The binder covers a patch on a response regulatory domain-containing protein from Mesonia, made up of one face of a helix near the N terminus and an adjoining stretch near the C terminus. The helix presents mostly hydrophobic side chains, with polar ones at the margins, and the binder is a nanobody (VHH) of 114 residues. All structures and binding effects described here are computed predictions, and none has been measured.

Target sequence: MENKIKIFLVDDQQIANFIMKKVISTLAIDCEVIAFDKPKEALSALSENKPHLIFLDLNMPLINGWQFLEYMQDDQETKVVILTSSIDPVDEKKSKEFPQVIHYETKPPSKEKIKAIISREIK

Starting nanobody: QVQLVESGGGLVQAGGSLRLSCAASGSDFGFYIMGWYRQAPGKQRELVAAIDNLDLEGYADSVKGRFTLSRDNAKNTVYLQMNSLKPEDTAVYYCNVVQHGSYWGQGTQVTVSS

Computed backbone of the complex, before any changes:
């Protein structure tokens, strides 16, 4: 089938991307997952890969998640889910300034929540 | 602050087994992901295995079927059972915890002789 969802995982901690790939693999959803531990590489890959969905960490060195969102602002089709350890309500409020952000989730996200998010993008 | 202590390394013959431990301590510790990396001389550190707070496990292809993670939440300790060891498993093994940052122990040497 040609309606396969393409997903970027953007998190500087390789172990976090590794676990998230495993979580997604258990969902029985036909999707392609590309993990990036360097946000600059993910930004460079946007135009060629045109992912449907990005799971984005906020706290990354050099290019943090907010800067990532600013650098991708011309991409109006890719949707972003923020995954963060932050419990600061200012961060969640700030995320609403970015129309590409469709969800703001604290780590660890539930498997059921991840499945619901990805399944909605297939339909 | 999270403090990590690895133990259980040593010298073992090919085909043998070792069990590594990583005890996390400090303040009231809860972890999201704990795991193991290894670094052989002259090589980059590579991810070996990880476990999340709901016991979902992942393994590098090179160790699948031979290595098993487990954890004891009461002791904030993660274990790596290494079976059918090969000389290419020789490395310093480091525990890593994802919490508010990335924390590393000092490592434990595993040496597998042929």
């Amino acid at each position: 089938m040609e309606n396969k969802i393409k997903i970027f995982l953007v998190d500087d901690q390789q172990i976090a991307n590794f676990i998230m790939k495993k979580v997604i693999s258990t969902l029985a959803i036909d999707c392609e997952v590309i993990a990036f531990d360097k946000p600059k590489e993910a930004l460079s890959a946007l135009s060629e890969n045109k992912p449907h969905l990005i799971f984005l960490d906020l706290n990354m060195p050099l290019i943090n998640g907010w800067q990532f969102l600013e650098y991708m602002q011309d991409d109006q089709e890719t949707k972003v889910v923020i995954l963060t350890s932050s419990i600061d309500p200012v961060d969640e409020k700030k995320s609403k300034e970015f129309p590409q952000v469709i969800h703001y989730e604290t780590k660890p996200p539930s498997k059921e929540k991840i499945k619901a998010i990805i399944s909605r993008e297939i339909k | 602050q999270v403090q990590l202590v690895e133990s259980g390394g040593g010298l073992v013959q090919a085909g043998g087994s070792l069990r590594l431990s990583c005890a996390a301590s400090g303040s009231d510790f809860g972890f999201y992901i704990m795991g193991w990396y290894r670094q052989a001389p002259g090589k980059q550190r590579e991810l070996v295995a990880a476990i999340d707070n709901l016991d979902l496990e992942g393994y590098a292809d090179s160790v699948k079927g031979r290595f098993t993670l487990s954890r004891d939440n009461a002791k904030n300790t993660v274990y790596l059972q290494m079976n059918s060891l090969k000389p290419e498993d020789t490395a310093v093994y480091y525990c890593n915890v994802v919490q508010h940052g990335s924390y590393w122990g000092q490592g434990t040497q595993v040496t597998v002789s042929s």

Residues are numbered sequentially along each chain, without an antibody numbering scheme. In the starting model, binder Ile33 of CDR1, framework Leu47 and Ala50 of CDR2 together cover target Ile15, Ala16, Phe18 and Ile19. Binder Tyr37 rests against target Ile15 and hydrogen-bonds to its backbone. Further along the helix, binder Asp52 meets target Ile19, and binder Leu56 meets target Lys22 and Val23. Binder Tyr32 lies against target Lys107 and Pro108, while Val98 of CDR3 touches target Gln13.

In each trial, a script makes one or more changes to the incumbent, the best design so far, and the variant is compared with it.

## Trial 1: position 51

The change p.Ile51Pro is predicted to be strongly deleterious. Binder Ile51, in CDR2, only grazes target Ile19, and the proline variant cannot be placed reliably on the target. So slight a contact is unlikely to account for the loss. Proline removes a backbone NH and restricts the chain, so it may distort the segment that carries Ala50 and Asp52. The starting design remains the incumbent.

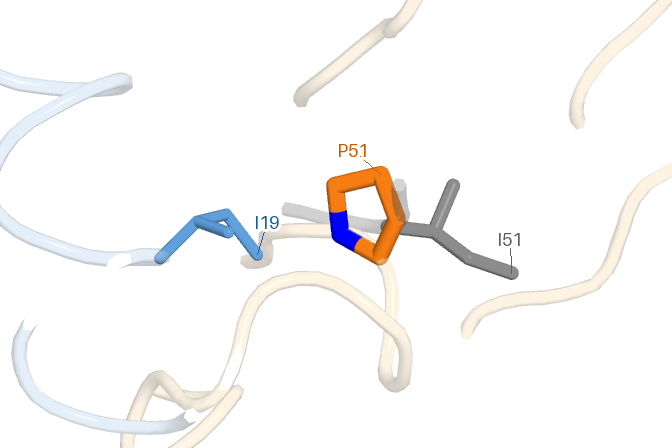
The p.Ile51Pro variant is laid onto the earlier pose near target Ile19, with the old side chain in gray, the new one in orange and target residues in blue. Only one of the repeated predictions is pictured each time, with dashes for its possible hydrogen bonds; the text follows the consensus of the predictions, so the two can differ.

## Trial 2: position 52

With p.Asp52Asn, predicted affinity is essentially unchanged. Asparagine leans on target Ile19 as aspartate does, which suggests that this contact does not depend on a negative charge. Elsewhere, binder His100 gains hydrogen bonds and packing with target Ser85, without a net benefit. The change is not kept.

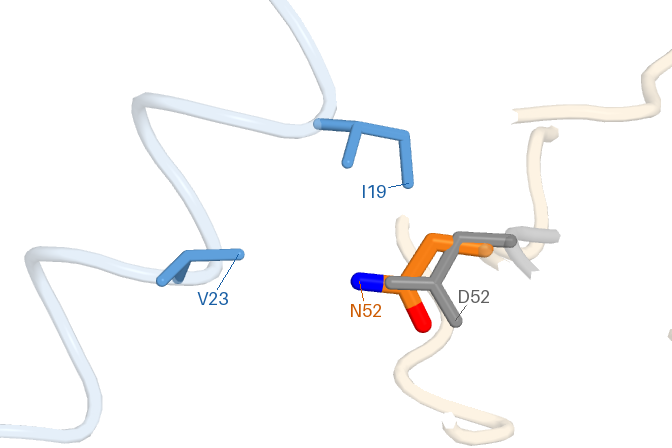
Close-up of p.Asp52Asn with target Ile19 and Val23.

## Trial 3: position 51

The predicted effect of p.Ile51Leu is neutral. Leucine, like isoleucine, makes only marginal contact with target Ile19. It preserves both hydrophobic bulk and an ordinary backbone, consistent with a mainly structural role for this position. Ile51 stays.

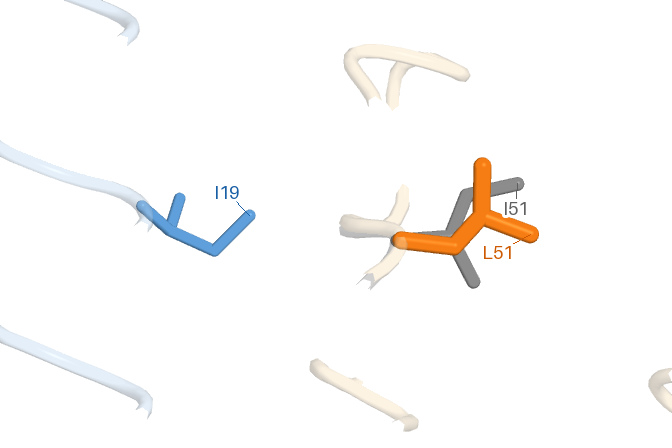
Close-up of p.Ile51Leu with target Ile19.

## Trial 4: position 50

The variant p.Ala50Val is far inferior by the score. The methyl group of binder Ala50 sits among target Ile15, Phe18 and Ile19, and with valine the model finds no dependable binding arrangement. Valine suits these neighbors chemically, but its two extra carbons probably do not fit where the surfaces approach so closely. Alanine is retained.

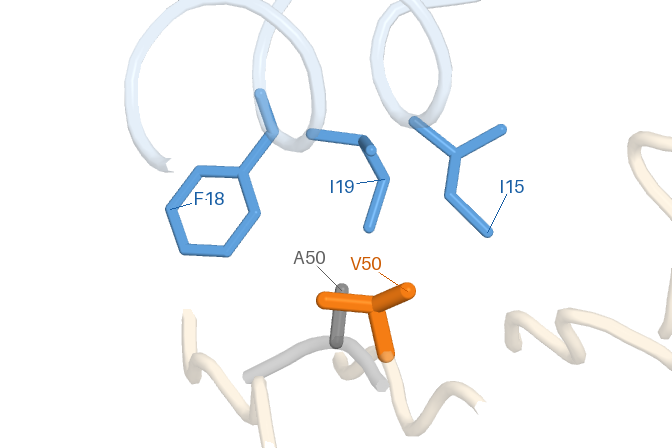
Close-up of p.Ala50Val with target Ile15, Phe18 and Ile19.

## Trial 5: position 32

For p.Tyr32Ala, the prediction is neither a gain nor a loss. The ring of binder Tyr32 lies against target Lys107 and Pro108, whereas alanine holds no persistent contact. Meanwhile, binder Val98 reaches target Ile15, and the backbone of binder Gln99 hydrogen-bonds to target Ser85. These additions may compensate, or the ring may contribute little to begin with. The incumbent stands.

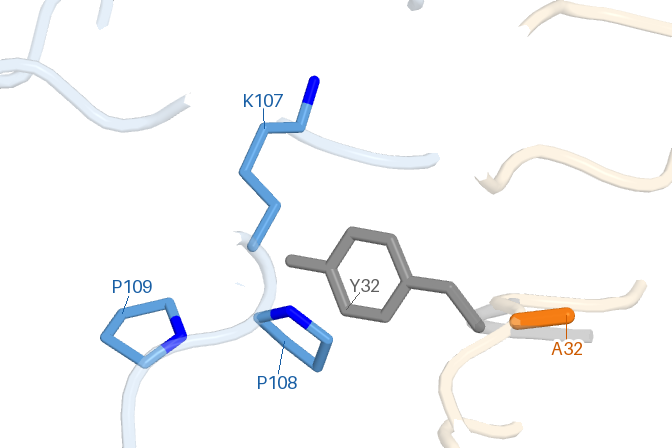
Close-up of p.Tyr32Ala with target Lys107, Pro108 and Pro109.

## Trial 6: position 96

Introducing p.Asn96Tyr brings a large predicted loss. Binder Asn96, at the base of CDR3, just brushes target Ile15, and the tyrosine variant has no trustworthy placement. A large aromatic ring here may crowd Ile15 or push aside the binder residues around it. The change is discarded.

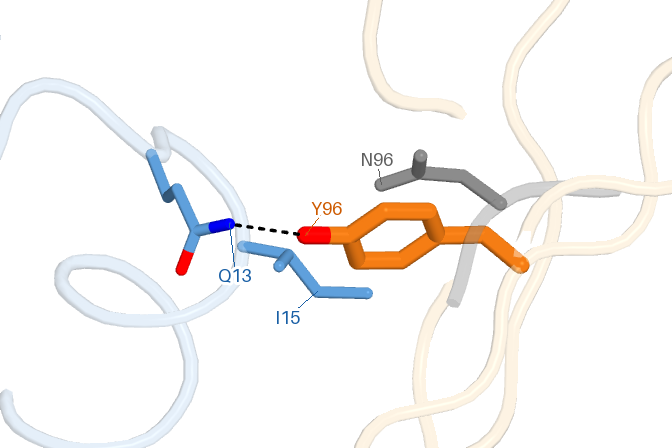
Close-up of p.Asn96Tyr with target Gln13 and Ile15.

## Trial 7: position 53

The change p.Asn53Glu is predicted to be neutral. Binder Asn53 only skims target Pro108, while the longer glutamate settles against it. Proline offers no charged partner for the carboxylate, and the closer contact alone apparently earns little. The incumbent keeps Asn53.

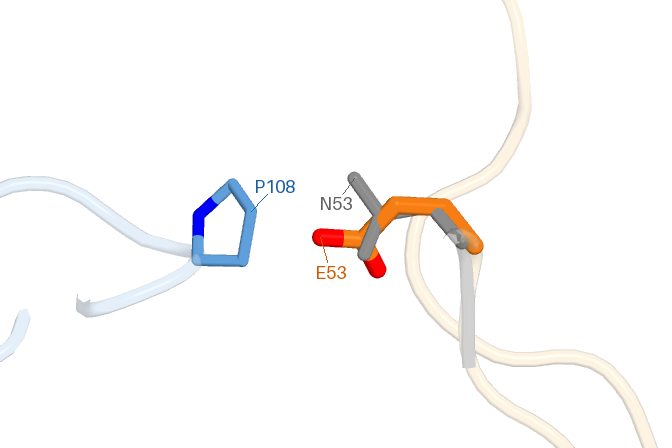
Close-up of p.Asn53Glu with target Pro108.

## Trial 8: position 32

By the score, p.Tyr32Phe is level with the incumbent. Although it removes only a hydroxyl group, the steady contacts with target Lys107 and Pro108 disappear. As with alanine, losing them has no clear cost, so they seem dispensable in this design. The change is not carried forward.

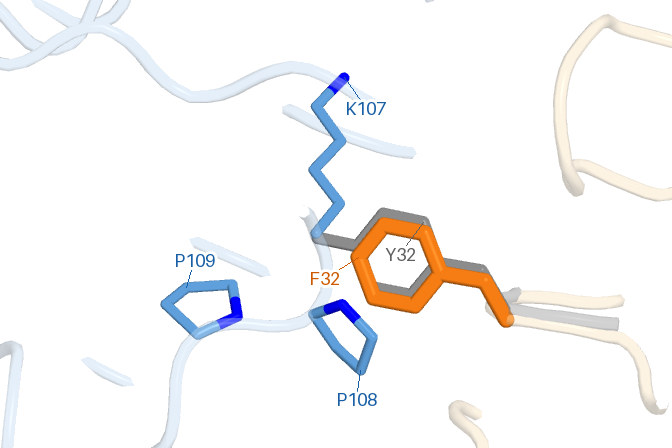
Close-up of p.Tyr32Phe with target Lys107, Pro108 and Pro109.

## Trial 9: positions 52 and 101

Predicted affinity is much lower with p.Asp52Pro/p.Gly101Glu. In the incumbent, binder Asp52 touches target Ile19, and Gly101 of CDR3 has no lasting contact. The variant's position on the target is uncertain. Proline could strain CDR2, and replacing a flexible glycine with a charged residue could reshape CDR3, but the trial cannot assign the loss to either. Both changes are dropped.

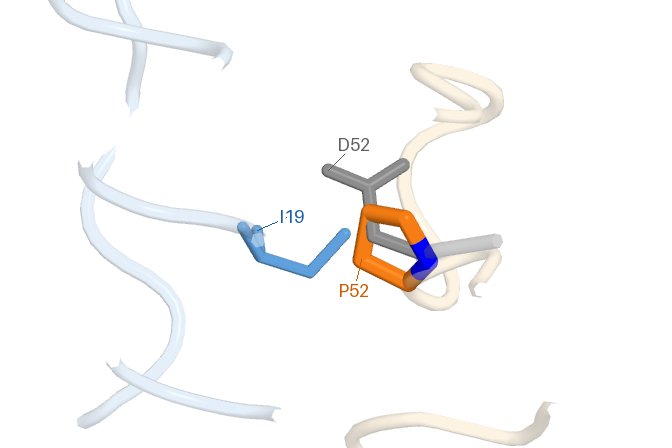
Close-up of p.Asp52Pro with target Ile19.

## Trial 10: position 28

The predicted effect of p.Asp28Ile is strongly negative. Binder Asp28, in CDR1, makes no consistent contact with the target, yet the isoleucine variant yields no credible docked arrangement. The contacts do not explain this result, though an indirect effect on the shape of CDR1 is possible. Aspartate remains.

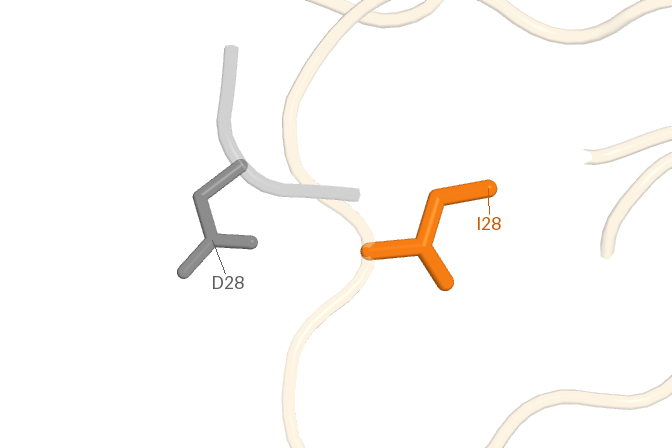
The p.Asp28Ile variant is laid onto the earlier pose, with no target residue close enough to be drawn.

## Trial 11: position 32

With p.Tyr32Glu, the design is far inferior by the score. Tyrosine's neighbors are target Lys107 and Pro108, so a salt bridge to the lysine might seem available, but the model no longer settles on a binding mode. Since alanine and phenylalanine give up the same contacts harmlessly, the likelier problem is the carboxylate itself, which may be poorly solvated here or disturb CDR1. The starting design is still the incumbent.

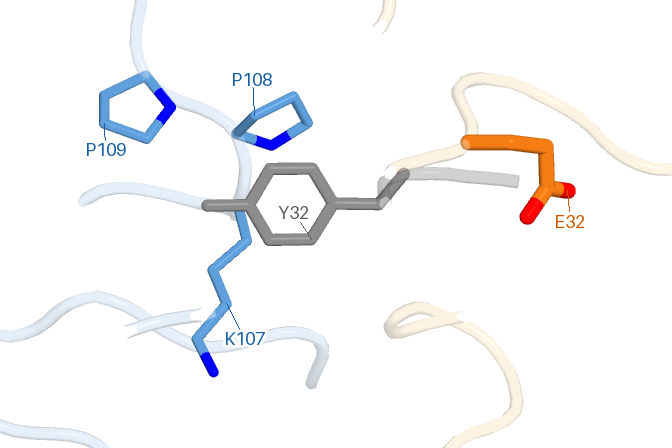
Close-up of p.Tyr32Glu with target Lys107, Pro108 and Pro109.

## Trial 12: position 52

The change p.Asp52Met leaves predicted affinity about where it was. Methionine keeps the contact with target Ile19 and extends to Val23. Its flexible, nonpolar chain is a reasonable match for both, yet it does no better than aspartate or asparagine. The position appears tolerant of both length and polarity, and Asp52 is kept.

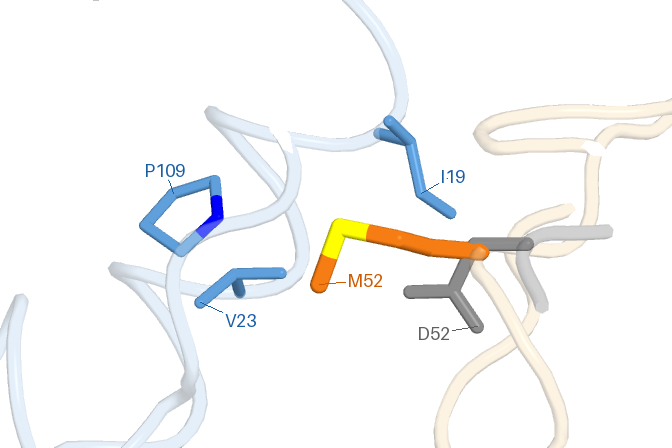
Close-up of p.Asp52Met with target Ile19, Val23 and Pro109.

## Trial 13: positions 33 and 56

The pair p.Ile33Leu/p.Leu56Glu is predicted to be beneficial. Binder Leu33 covers the same target residues as isoleucine, namely Ile15, Ala16 and Ile19. Binder Glu56 keeps leucine's contact with target Val23 but loses the one with Lys22, so there is no sign of a salt bridge. Binder Asn53 and Leu54 now rest against target Pro108, while binder Tyr37 gives up its packing with target Ile15.

Leucine branches farther from the backbone than isoleucine and may fit the helix better, while glutamate may be more comfortable than leucine at the edge of the patch. Neither change is tested alone, so the credit belongs to the pair. This variant becomes the incumbent.

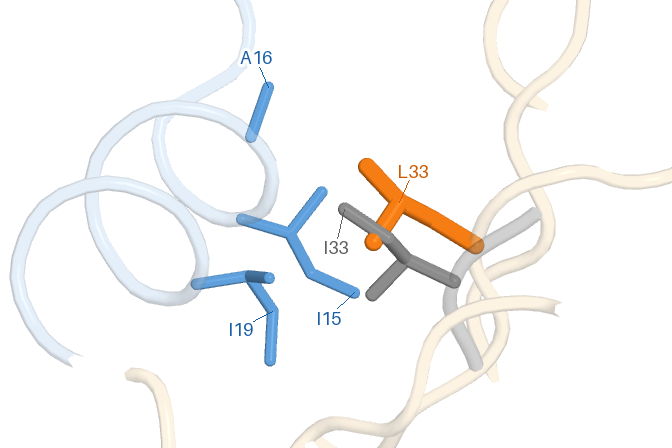
Close-up of p.Ile33Leu with target Ile15, Ala16 and Ile19.

## Trial 14: position 53

Adding p.Asn53Thr gives a predicted gain over the new incumbent. Binder Asn53 lies against target Pro108, but threonine hardly reaches it. Around it, binder Leu54 picks up target Ser110, binder Tyr37 regains its packing with target Ile15, and binder Asp52 loses contact with target Ile19.

The benefit may come from the compact, branched threonine letting CDR2 sit differently. That would also fit the earlier glutamate variant, in which closer contact with Pro108 brings no predicted advantage. Thr53 joins Leu33 and Glu56 in the incumbent.

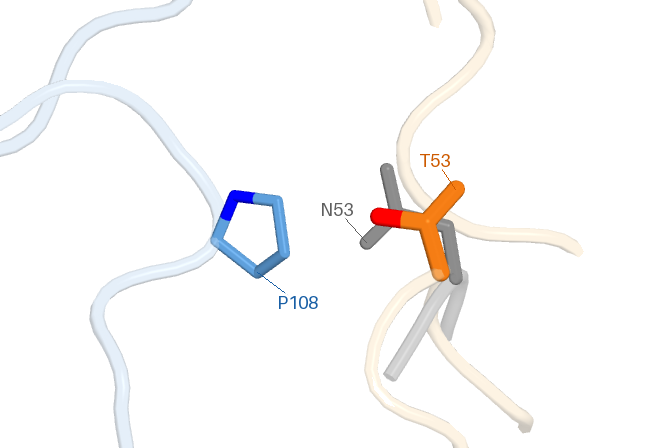
Close-up of p.Asn53Thr with target Pro108.

## Trial 15: position 58

Predicted affinity is far lower with p.Gly58Thr. Binder Gly58, in CDR2, lies at the limit of contact with target Phe18, Ile19 and Lys22, and the threonine variant cannot be docked with any certainty. Threonine branches right beside the backbone, so it may collide with the helix or bury its hydroxyl without a partner. The incumbent is unchanged.

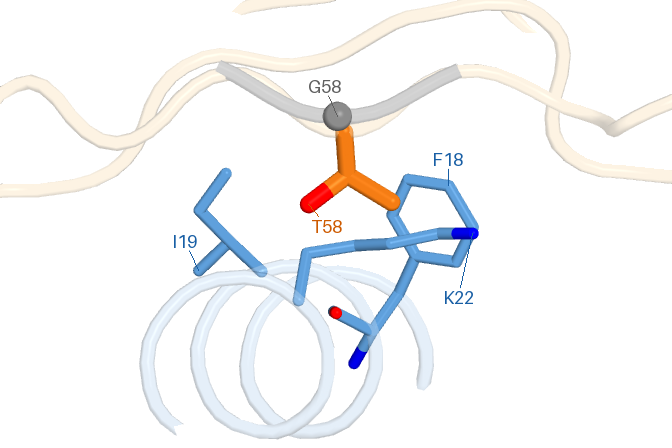
The p.Gly58Thr variant is laid onto the earlier pose beside target Phe18, Ile19 and Lys22.

## Trial 16: position 58

The variant p.Gly58Ala is superior by the score. Where glycine only approaches target Phe18, Ile19 and Lys22, alanine makes firm contact with all three. Binder Leu47 also reaches target Gln14, and binder Asp52 and Glu56 both gain contact with target Ile19. One methyl group seems to fill a shallow hydrophobic gap that is too tight for threonine. The change is kept.

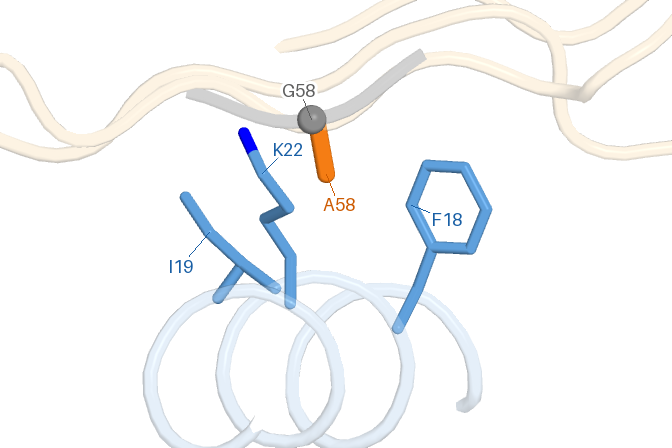
Close-up of p.Gly58Ala with target Phe18, Ile19 and Lys22.

## The resulting design

The best design overall carries p.Ile33Leu/p.Asn53Thr/p.Leu56Glu/p.Gly58Ala. It is far superior to the start by the score, and its interface is modelled with confidence. That model also shows hydrogen bonds from binder Tyr32 to target Lys107 and between the backbone of binder Glu57 and target Lys22.

Final nanobody: QVQLVESGGGLVQAGGSLRLSCAASGSDFGFYLMGWYRQAPGKQRELVAAIDTLDEEAYADSVKGRFTLSRDNAKNTVYLQMNSLKPEDTAVYYCNVVQHGSYWGQGTQVTVSS

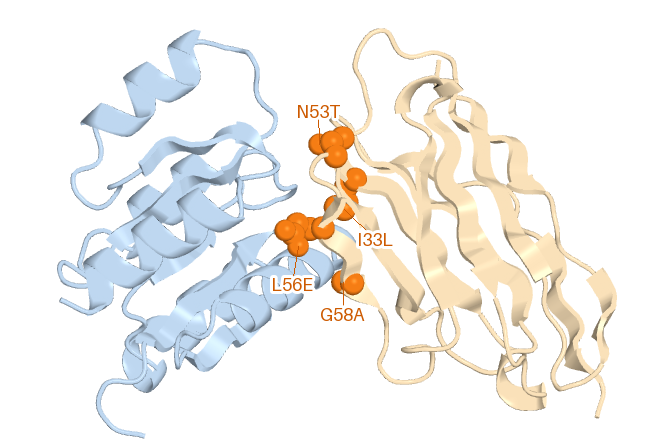
The whole final complex, with the target in pale blue, the binder in pale orange and the side chains that differ from the start as orange spheres.

## What the predictions favor

The predictions favor a close, nonpolar fit over target Ile15, Phe18 and Ile19. Binder Leu33, Leu47, Ala50 and Ala58 supply it, with Tyr37 hydrogen-bonding to the backbone of target Ile15. Size appears decisive at binder positions 50 and 58, where alanine is preferred and the branched replacements tried bring large predicted losses. Leu33 and Glu56 are supported only as a pair, and positions 37 and 47 are untested.

Toward target Pro108 and Ser110, the favored arrangement is a compact threonine at binder position 53, with Leu54 making the contacts. Binder position 52 accepts aspartate, asparagine or methionine, position 51 accepts isoleucine or leucine, and position 32 accepts tyrosine, phenylalanine or alanine. Extra contacts from these tolerant positions need not raise predicted affinity.

The predictions argue against proline at binder position 51, glutamate at 32, tyrosine at 96, isoleucine at 28, and the combination of Pro52 with Glu101. Several of these positions hardly meet the target, so a lack of contacts does not make a residue safe to change. The favored binder preserves its loop backbones and adds only as much side chain as the target's helix has room for.